# Reshaping a nanobody against a bacterial PIN family toxin

Our target was a bacterial protein, a putative PIN family toxin component of a toxin-antitoxin system.

Target sequence: MIRAVLDTNIWVSAMLTPDKPPAKILEIALTGRMRLIISPGIIAEIGRVLQYPKVKKALKNHRITFQEVDDVIFKLLKVALITPGKTLAEGVSNDPADDMIIACALEGRADFIISGDHHLTDLGYYQGIKIVDPATFWTLMTRLDEA

Starting nanobody, numbered sequentially along the chain: QVQLVESGGGLVQAGGSLRLSCAASGNISYFNLVGWYRQTPGSQRELVATIAAIEGNYAGNTNYVDSVKGRFTISGDNAKNTVYLQMSSLKPEDTAVYYCNLNVVSRLRYPYNDYWGQGTQVTVSS

Structure prediction before any mutation:
Amino acid sequence: MIRAVLDTNIWVSAMLTPDKPPAKILEIALTGRMRLIISPGIIAEIGRVLQYPKVKKALKNHRITFQEVDDVIFKLLKVALITPGKTLAEGVSNDPADDMIIACALEGRADFIISGDHHLTDLGYYQGIKIVDPATFWTLMTRLDEA
Amino acid sequence: QVQLVESGGGLVQAGGSLRLSCAASGNISYFNLVGWYRQTPGSQRELVATIAAIEGNYAGNTNYVDSVKGRFTISGDNAKNTVYLQMSSLKPEDTAVYYCNLNVVSRLRYPYNDYWGQGTQVTVSS
Repeated sequence: MIRAVLDTNIWVSAMLTPDKPPAKILEIALTGRMRLIISPGIIAEIGRVLQYPKVKKALKNHRITFQEVDDVIFKLLKVALITPGKTLAEGVSNDPADDMIIACALEGRADFIISGDHHLTDLGYYQGIKIVDPATFWTLMTRLDEA
Repeated sequence: QVQLVESGGGLVQAGGSLRLSCAASGNISYFNLVGWYRQTPGSQRELVATIAAIEGNYAGNTNYVDSVKGRFTISGDNAKNTVYLQMSSLKPEDTAVYYCNLNVVSRLRYPYNDYWGQGTQVTVSS
């Protein structure tokens, strides 16, 4: 089974854009077609980002309550692999948010990191972990189903 | 405020067993990630095993490092606010100070908190 870590912004995008790849990726995680990996630090960062004024406004404009987002994420936690996120990542980024994602991926033995951040996706790979954007990941999952 | 107390360490012969306990003071009734770590002098703390409780239920969300898989079992008892590490088929390489770590992973509106116990020594003799 394919294992993947989503960066924080992909979680948030999934809540705001239900018909786009981020939301579709969460849906296949709920059905067991892939395993999400997450850590306490990533959960906390999602919570922080959801409090940003622009994000709050976007949620309100889509008529999505914070409680509804919280409930969806909690449901996904029940099927996710939870890792501590404490492993030190060597030589990747000066951004603590990127280090947190990589630590989680190493601990969970992820096949993929799914990110919209060019600093991460430009690496392409890290220690056997492929780093792709959500659309690329969705295309890869579609091709695997055809095989 | 949460305090963690490890117990159950000691001296045991190779092939033997020990059960470590990590007792928490305070209410930890929502999502919590408990980890056991171990450390030898001059080395960093190494993750051993984790267990998550979702709404007080320690059902099935465990993870182990390869070196202990099949020999160690992590479990929890929510009624006692206690997590256990059952260690079997112990090897001299398992000799270390074992630490309990608690991450209180709140639903999205609560702060993330990280707590450590004092450690308990495990010594495995030949």

All the structures and binding effects here were computed, and none was measured.

## L33I, T50M and R107L

The candidate with L33I, T50M and R107L showed a predicted loss in affinity, so the starting nanobody remained the parent sequence. In CDR3, R107 had formed salt bridges with target D70 and D71. Leucine traded those for target I43, I46 and I73, while its neighbour L108 lost a backbone hydrogen bond to target D70. Meanwhile I33 let go of target T83 and P84, which M50 contacted. Perhaps the lost polar bonds outweighed the new packing, but we couldn't separate the three replacements.

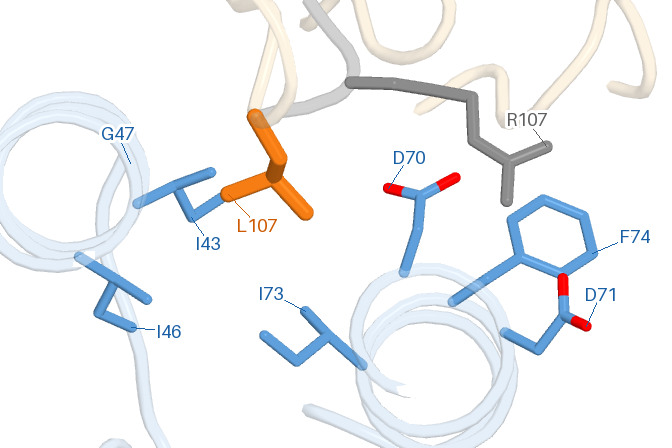
R107L near target I43, I46, D70, D71 and I73, with the old side chain gray, the new one orange and target residues blue. Here and below, any dashes link polar atoms that lie close in one sampled model; the description keeps to bonds found in a majority of the models.

## I54G, R109G and Y112K

Against the parent sequence, I54G, R109G and Y112K likely lost on predicted binding, and they were dropped. Glycine has no side chain, so position 54 in CDR2 gave up target F74 and K78, and position 109 only grazed target F66. Y112 had rested on target P40, whereas lysine met target A44 and brought a positive charge near target K86. Lost packing and repulsion could both have contributed.

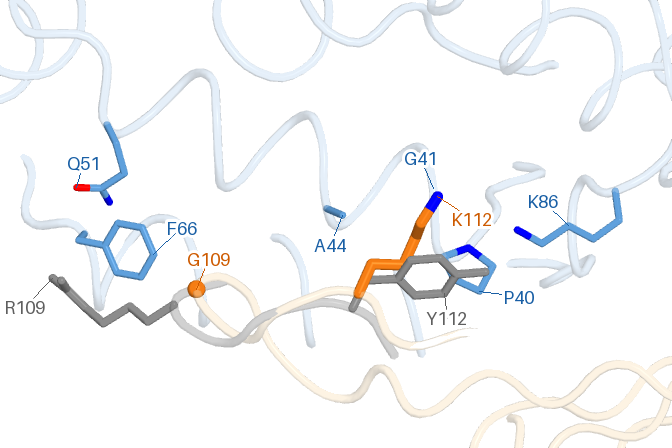
Y112K and R109G with target P40, A44, F66 and K86.

## L33D, S106L and Y112P

L33D, S106L and Y112P were predicted to make the nanobody bind far worse, and the parent sequence stayed. The model couldn't place this candidate reliably, so we had only the old contacts to go on. L33, in CDR1, had sat against target P40, I82, T83 and P84, a largely nonpolar patch and an awkward home for aspartate. Proline might also have distorted CDR3.

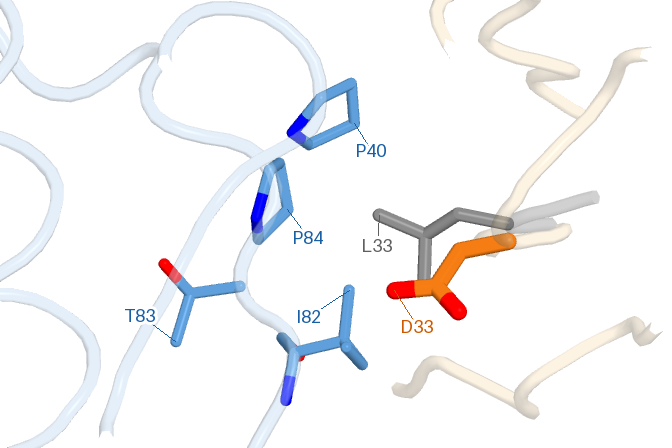
L33D laid onto the parent sequence's pose, beside target P40, I82, T83 and P84.

## F31M, E55F and R109N

F31M, E55F and R109N, compared with the parent sequence, produced about equivalent modelled binding and weren't kept. M31 held target I82 and added P40, F55 met target F74 as glutamate had, and N109 left target F66. Binder R107 lost its bridge to target D71, and L108 its hydrogen bond to target D70. Gains and losses may have cancelled.

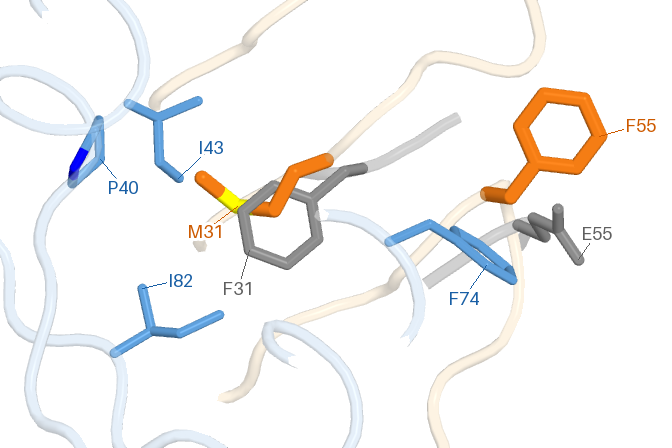
F31M and E55F with target P40, I43, F74 and I82.

## E55F, R107I and L108S

The candidate with E55F, R107I and L108S showed a large loss in computed affinity and was set aside. No dependable complex emerged. In the parent sequence, L108 had nestled among target I46, G47, F66, D70 and I73. A small, polar serine would probably fill that space poorly, and isoleucine couldn't keep the salt bridges of R107, though neither effect was isolated.

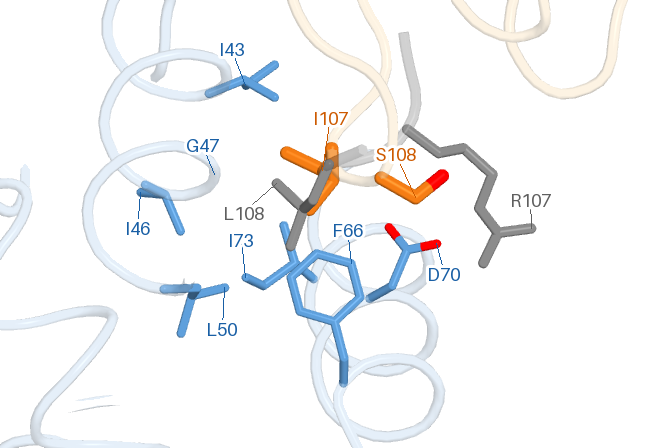
R107I and L108S laid onto the parent sequence's pose, near target I46, F66, D70 and I73.

## D114P

Against the parent sequence, D114P was expected to lose on binding, and it wasn't carried forward. This CDR3 aspartate had formed a salt bridge with target K86. Proline still touched that lysine, and binder Y112 gained a hydrogen bond to it, but apparently neither made up for the charge pair. Proline's constrained backbone may have added to the cost.

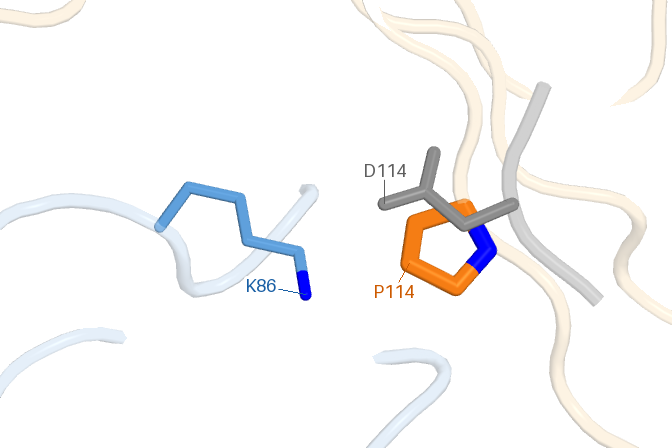
D114P beside target K86.

## L33Q, V105T and R107K

L33Q, V105T and R107K made the nanobody bind far worse in the prediction, leaving the parent sequence in place. The new contacts were too uncertain to read. Lysine preserved the charge at 107, but glutamine and threonine put polar groups where hydrophobic side chains had met target P40, which may have been the trouble.

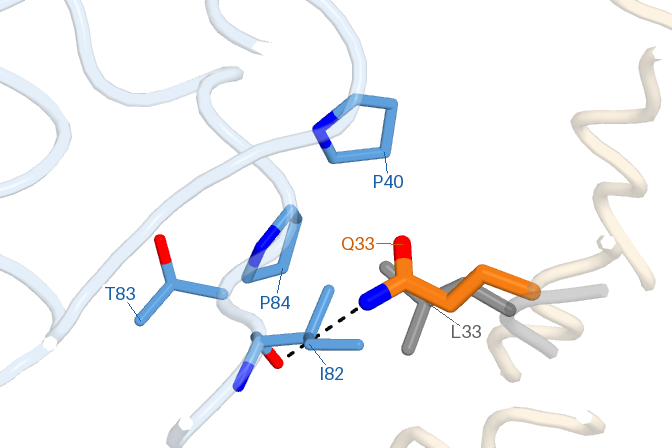
L33Q with target P40, I82, T83 and P84.

## V105T

V105T alone, compared with the parent sequence, produced roughly equivalent predicted binding and wasn't retained. Valine had leaned on target P40 and I43, while threonine made no lasting contact. That packing therefore seemed dispensable, which shifted suspicion in the previous candidate toward L33Q, R107K or the combination.

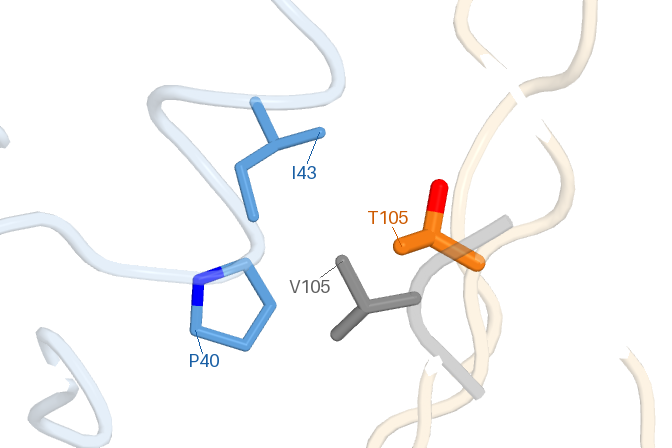
V105T beside target P40 and I43.

## T50V

The T50V candidate showed essentially no change in computed affinity, so threonine stayed. These similarly shaped side chains both lay against target P84, suggesting that the hydroxyl mattered little. Binder Y37 picked up a contact with target K86, without evident benefit.

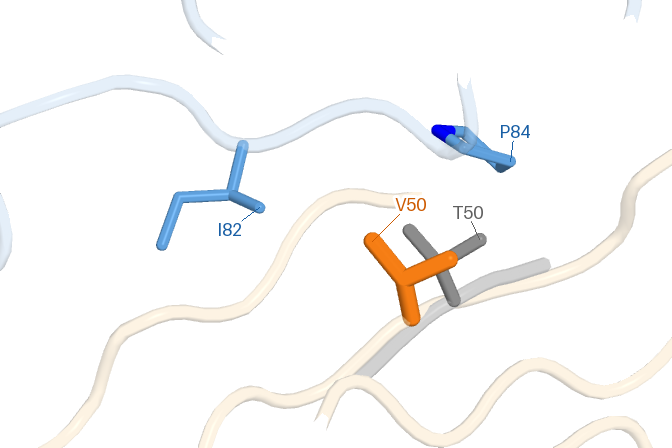
T50V beside target I82 and P84.

## S106F

Against the parent sequence, S106F likely tied on modelled binding, and it was left behind. Neither side chain at this CDR3 position engaged the target consistently, so the added ring presumably had nothing to bury itself against.

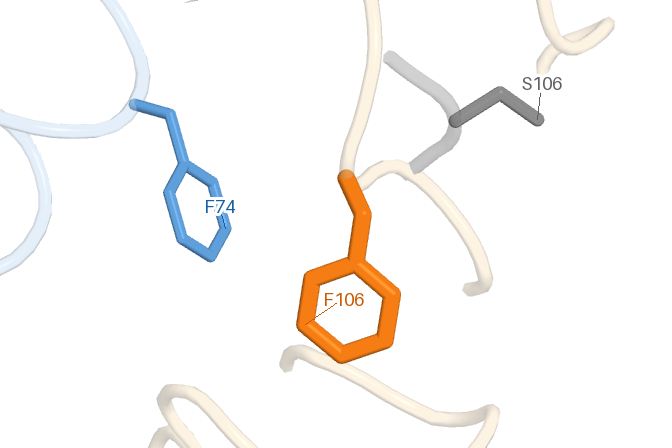
S106F with target F74.

## L33F, N101I and R107T

L33F, N101I and R107T were predicted to make the nanobody bind far worse, and none was kept. F33 touched the same target residues as leucine, and I101 reached target P84. T107, however, lost the bridges to target D70 and D71 and only skimmed that helix. The missing charge was one plausible cause, and crowding by the larger ring at 33 was another, since keeping the same neighbours doesn't guarantee the same fit.

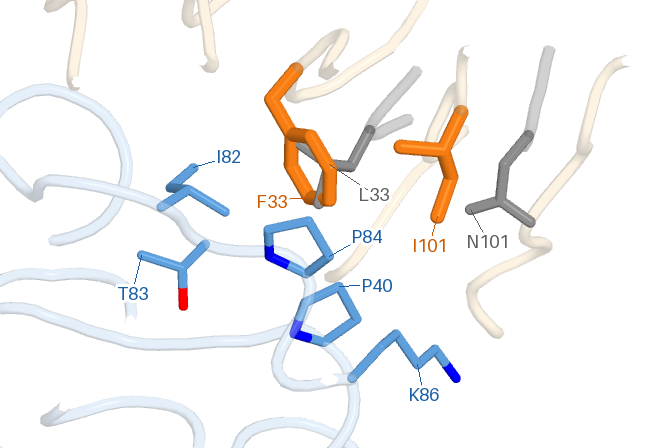
L33F and N101I with target P40, I82, T83, P84 and K86.

## L33D

L33D alone, compared with the parent sequence, produced far looser predicted binding, so leucine stayed. Again the model found no trustworthy arrangement. This replacement was thus enough for a large setback without S106L or Y112P. The likely reason was the cost of stripping water from a carboxylate against target P40, I82 and P84, which offered no countercharge.

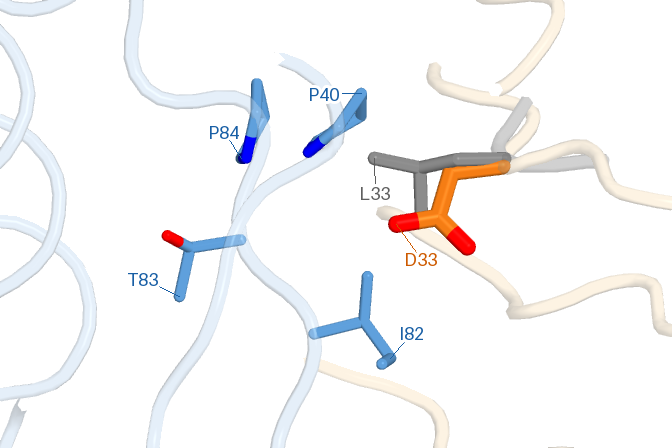
L33D overlaid on the parent sequence's pose, with target P40, I82, T83 and P84.

## R109T

The R109T candidate showed a predicted gain in affinity and became the parent sequence. Arginine had lain against target F66, while threonine merely brushed target G47 and Q51, so the local contacts didn't explain the result. Elsewhere, binder F31 gained target P40 and F74, and binder N103 hydrogen-bonded to target K86. In exchange, L108 lost target G47 and F66, and N63 lost target L81. The shorter side chain may have let the nanobody settle differently.

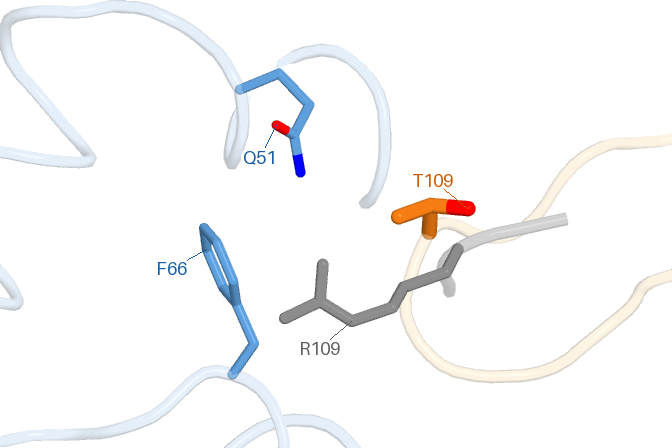
R109T with target Q51 and F66.

## Y30R, F31L and R107G

Against this new parent sequence, Y30R, F31L and R107G likely won on computed binding, and all three were carried forward with R109T. Glycine gave up the bridges from 107 to target D70 and D71, but R30 now paired with D70 from CDR1 while keeping tyrosine's contact with target F74. L31 retained only target I82. In the binder's framework, Y37 reached target K86, and N61 hydrogen-bonded to the backbone of target A80.

One reading was that the positive charge had moved to another loop, whereas earlier candidates with an uncharged 107 had supplied no substitute. Still, no single replacement could take the credit.

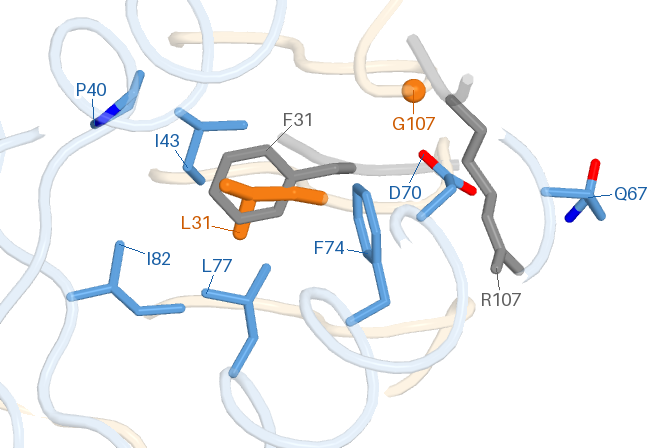
F31L and R107G with target P40, I43, D70, F74 and I82.

## R30K, T50V and N103G

R30K, T50V and N103G were expected to make the nanobody bind far worse, and the parent sequence stood. K30 kept target D70 and F74, and V50 kept target P84, but G103 lost target P40. Binder N61 lost its hydrogen bonds to the backbone of target A80 and I82, and binder Y64 its backbone bond to target R109. New bonds from binder Y37 to target K86 and E107 apparently didn't compensate. T50V had been neutral in the starting nanobody, so N103G was a reasonable suspect, though it wasn't tested alone.

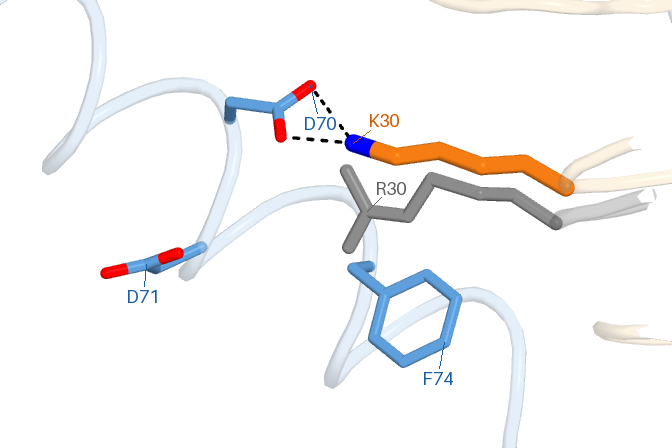
R30K with target D70, D71 and F74.

## L108V

L108V, compared with the parent sequence, produced about equivalent predicted binding and wasn't adopted. Valine kept target I73 and the backbone hydrogen bond to target D70, exchanging target V69 for I43 and I46. Binder N61 lost its bond to target I82. A smaller hydrophobic residue seemed adequate here.

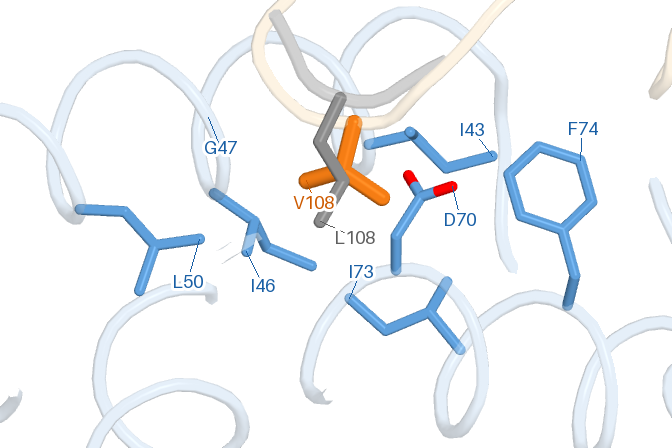
L108V with target I43, I46, D70 and I73.

## R109T, Y30R, F31L and R107G together

The best design overall carried these four replacements. It was predicted to bind far better than the starting nanobody, with a confidently modelled interface.

Final sequence: QVQLVESGGGLVQAGGSLRLSCAASGNISRLNLVGWYRQTPGSQRELVATIAAIEGNYAGNTNYVDSVKGRFTISGDNAKNTVYLQMSSLKPEDTAVYYCNLNVVSGLTYPYNDYWGQGTQVTVSS

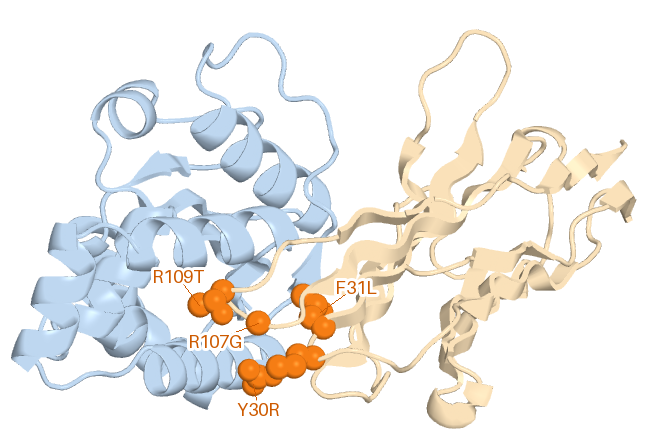
The whole final complex, with the target pale blue, the binder pale orange and the side chains that differ from the start as orange spheres.

So what did this target want from a binder? Most clearly, the predictions favored leucine at 33, against target P40, I82, T83 and P84, and aspartate at 114, opposite target K86. Along the helix bearing target D70, they favored a positive partner, supplied in the end by R30, and an aliphatic residue at 108, either leucine or valine. At 109 they preferred threonine to arginine.

Around those positions, the favored design kept binder I54 against target L77, K78 and I82, binder N103 and Y112 against target P40, and binder N61 bonded to the target's backbone, although their separate contributions weren't established. Positions 50, 105 and 106 tolerated the single replacements tried.

The predictions argued against aspartate at 33 and proline at 114. More tentatively, because these came in combinations, they also disfavored glutamine at 33, serine at 108, glycine at 54 or 103, a lysine near target K86, and leaving target D70 without a positive partner.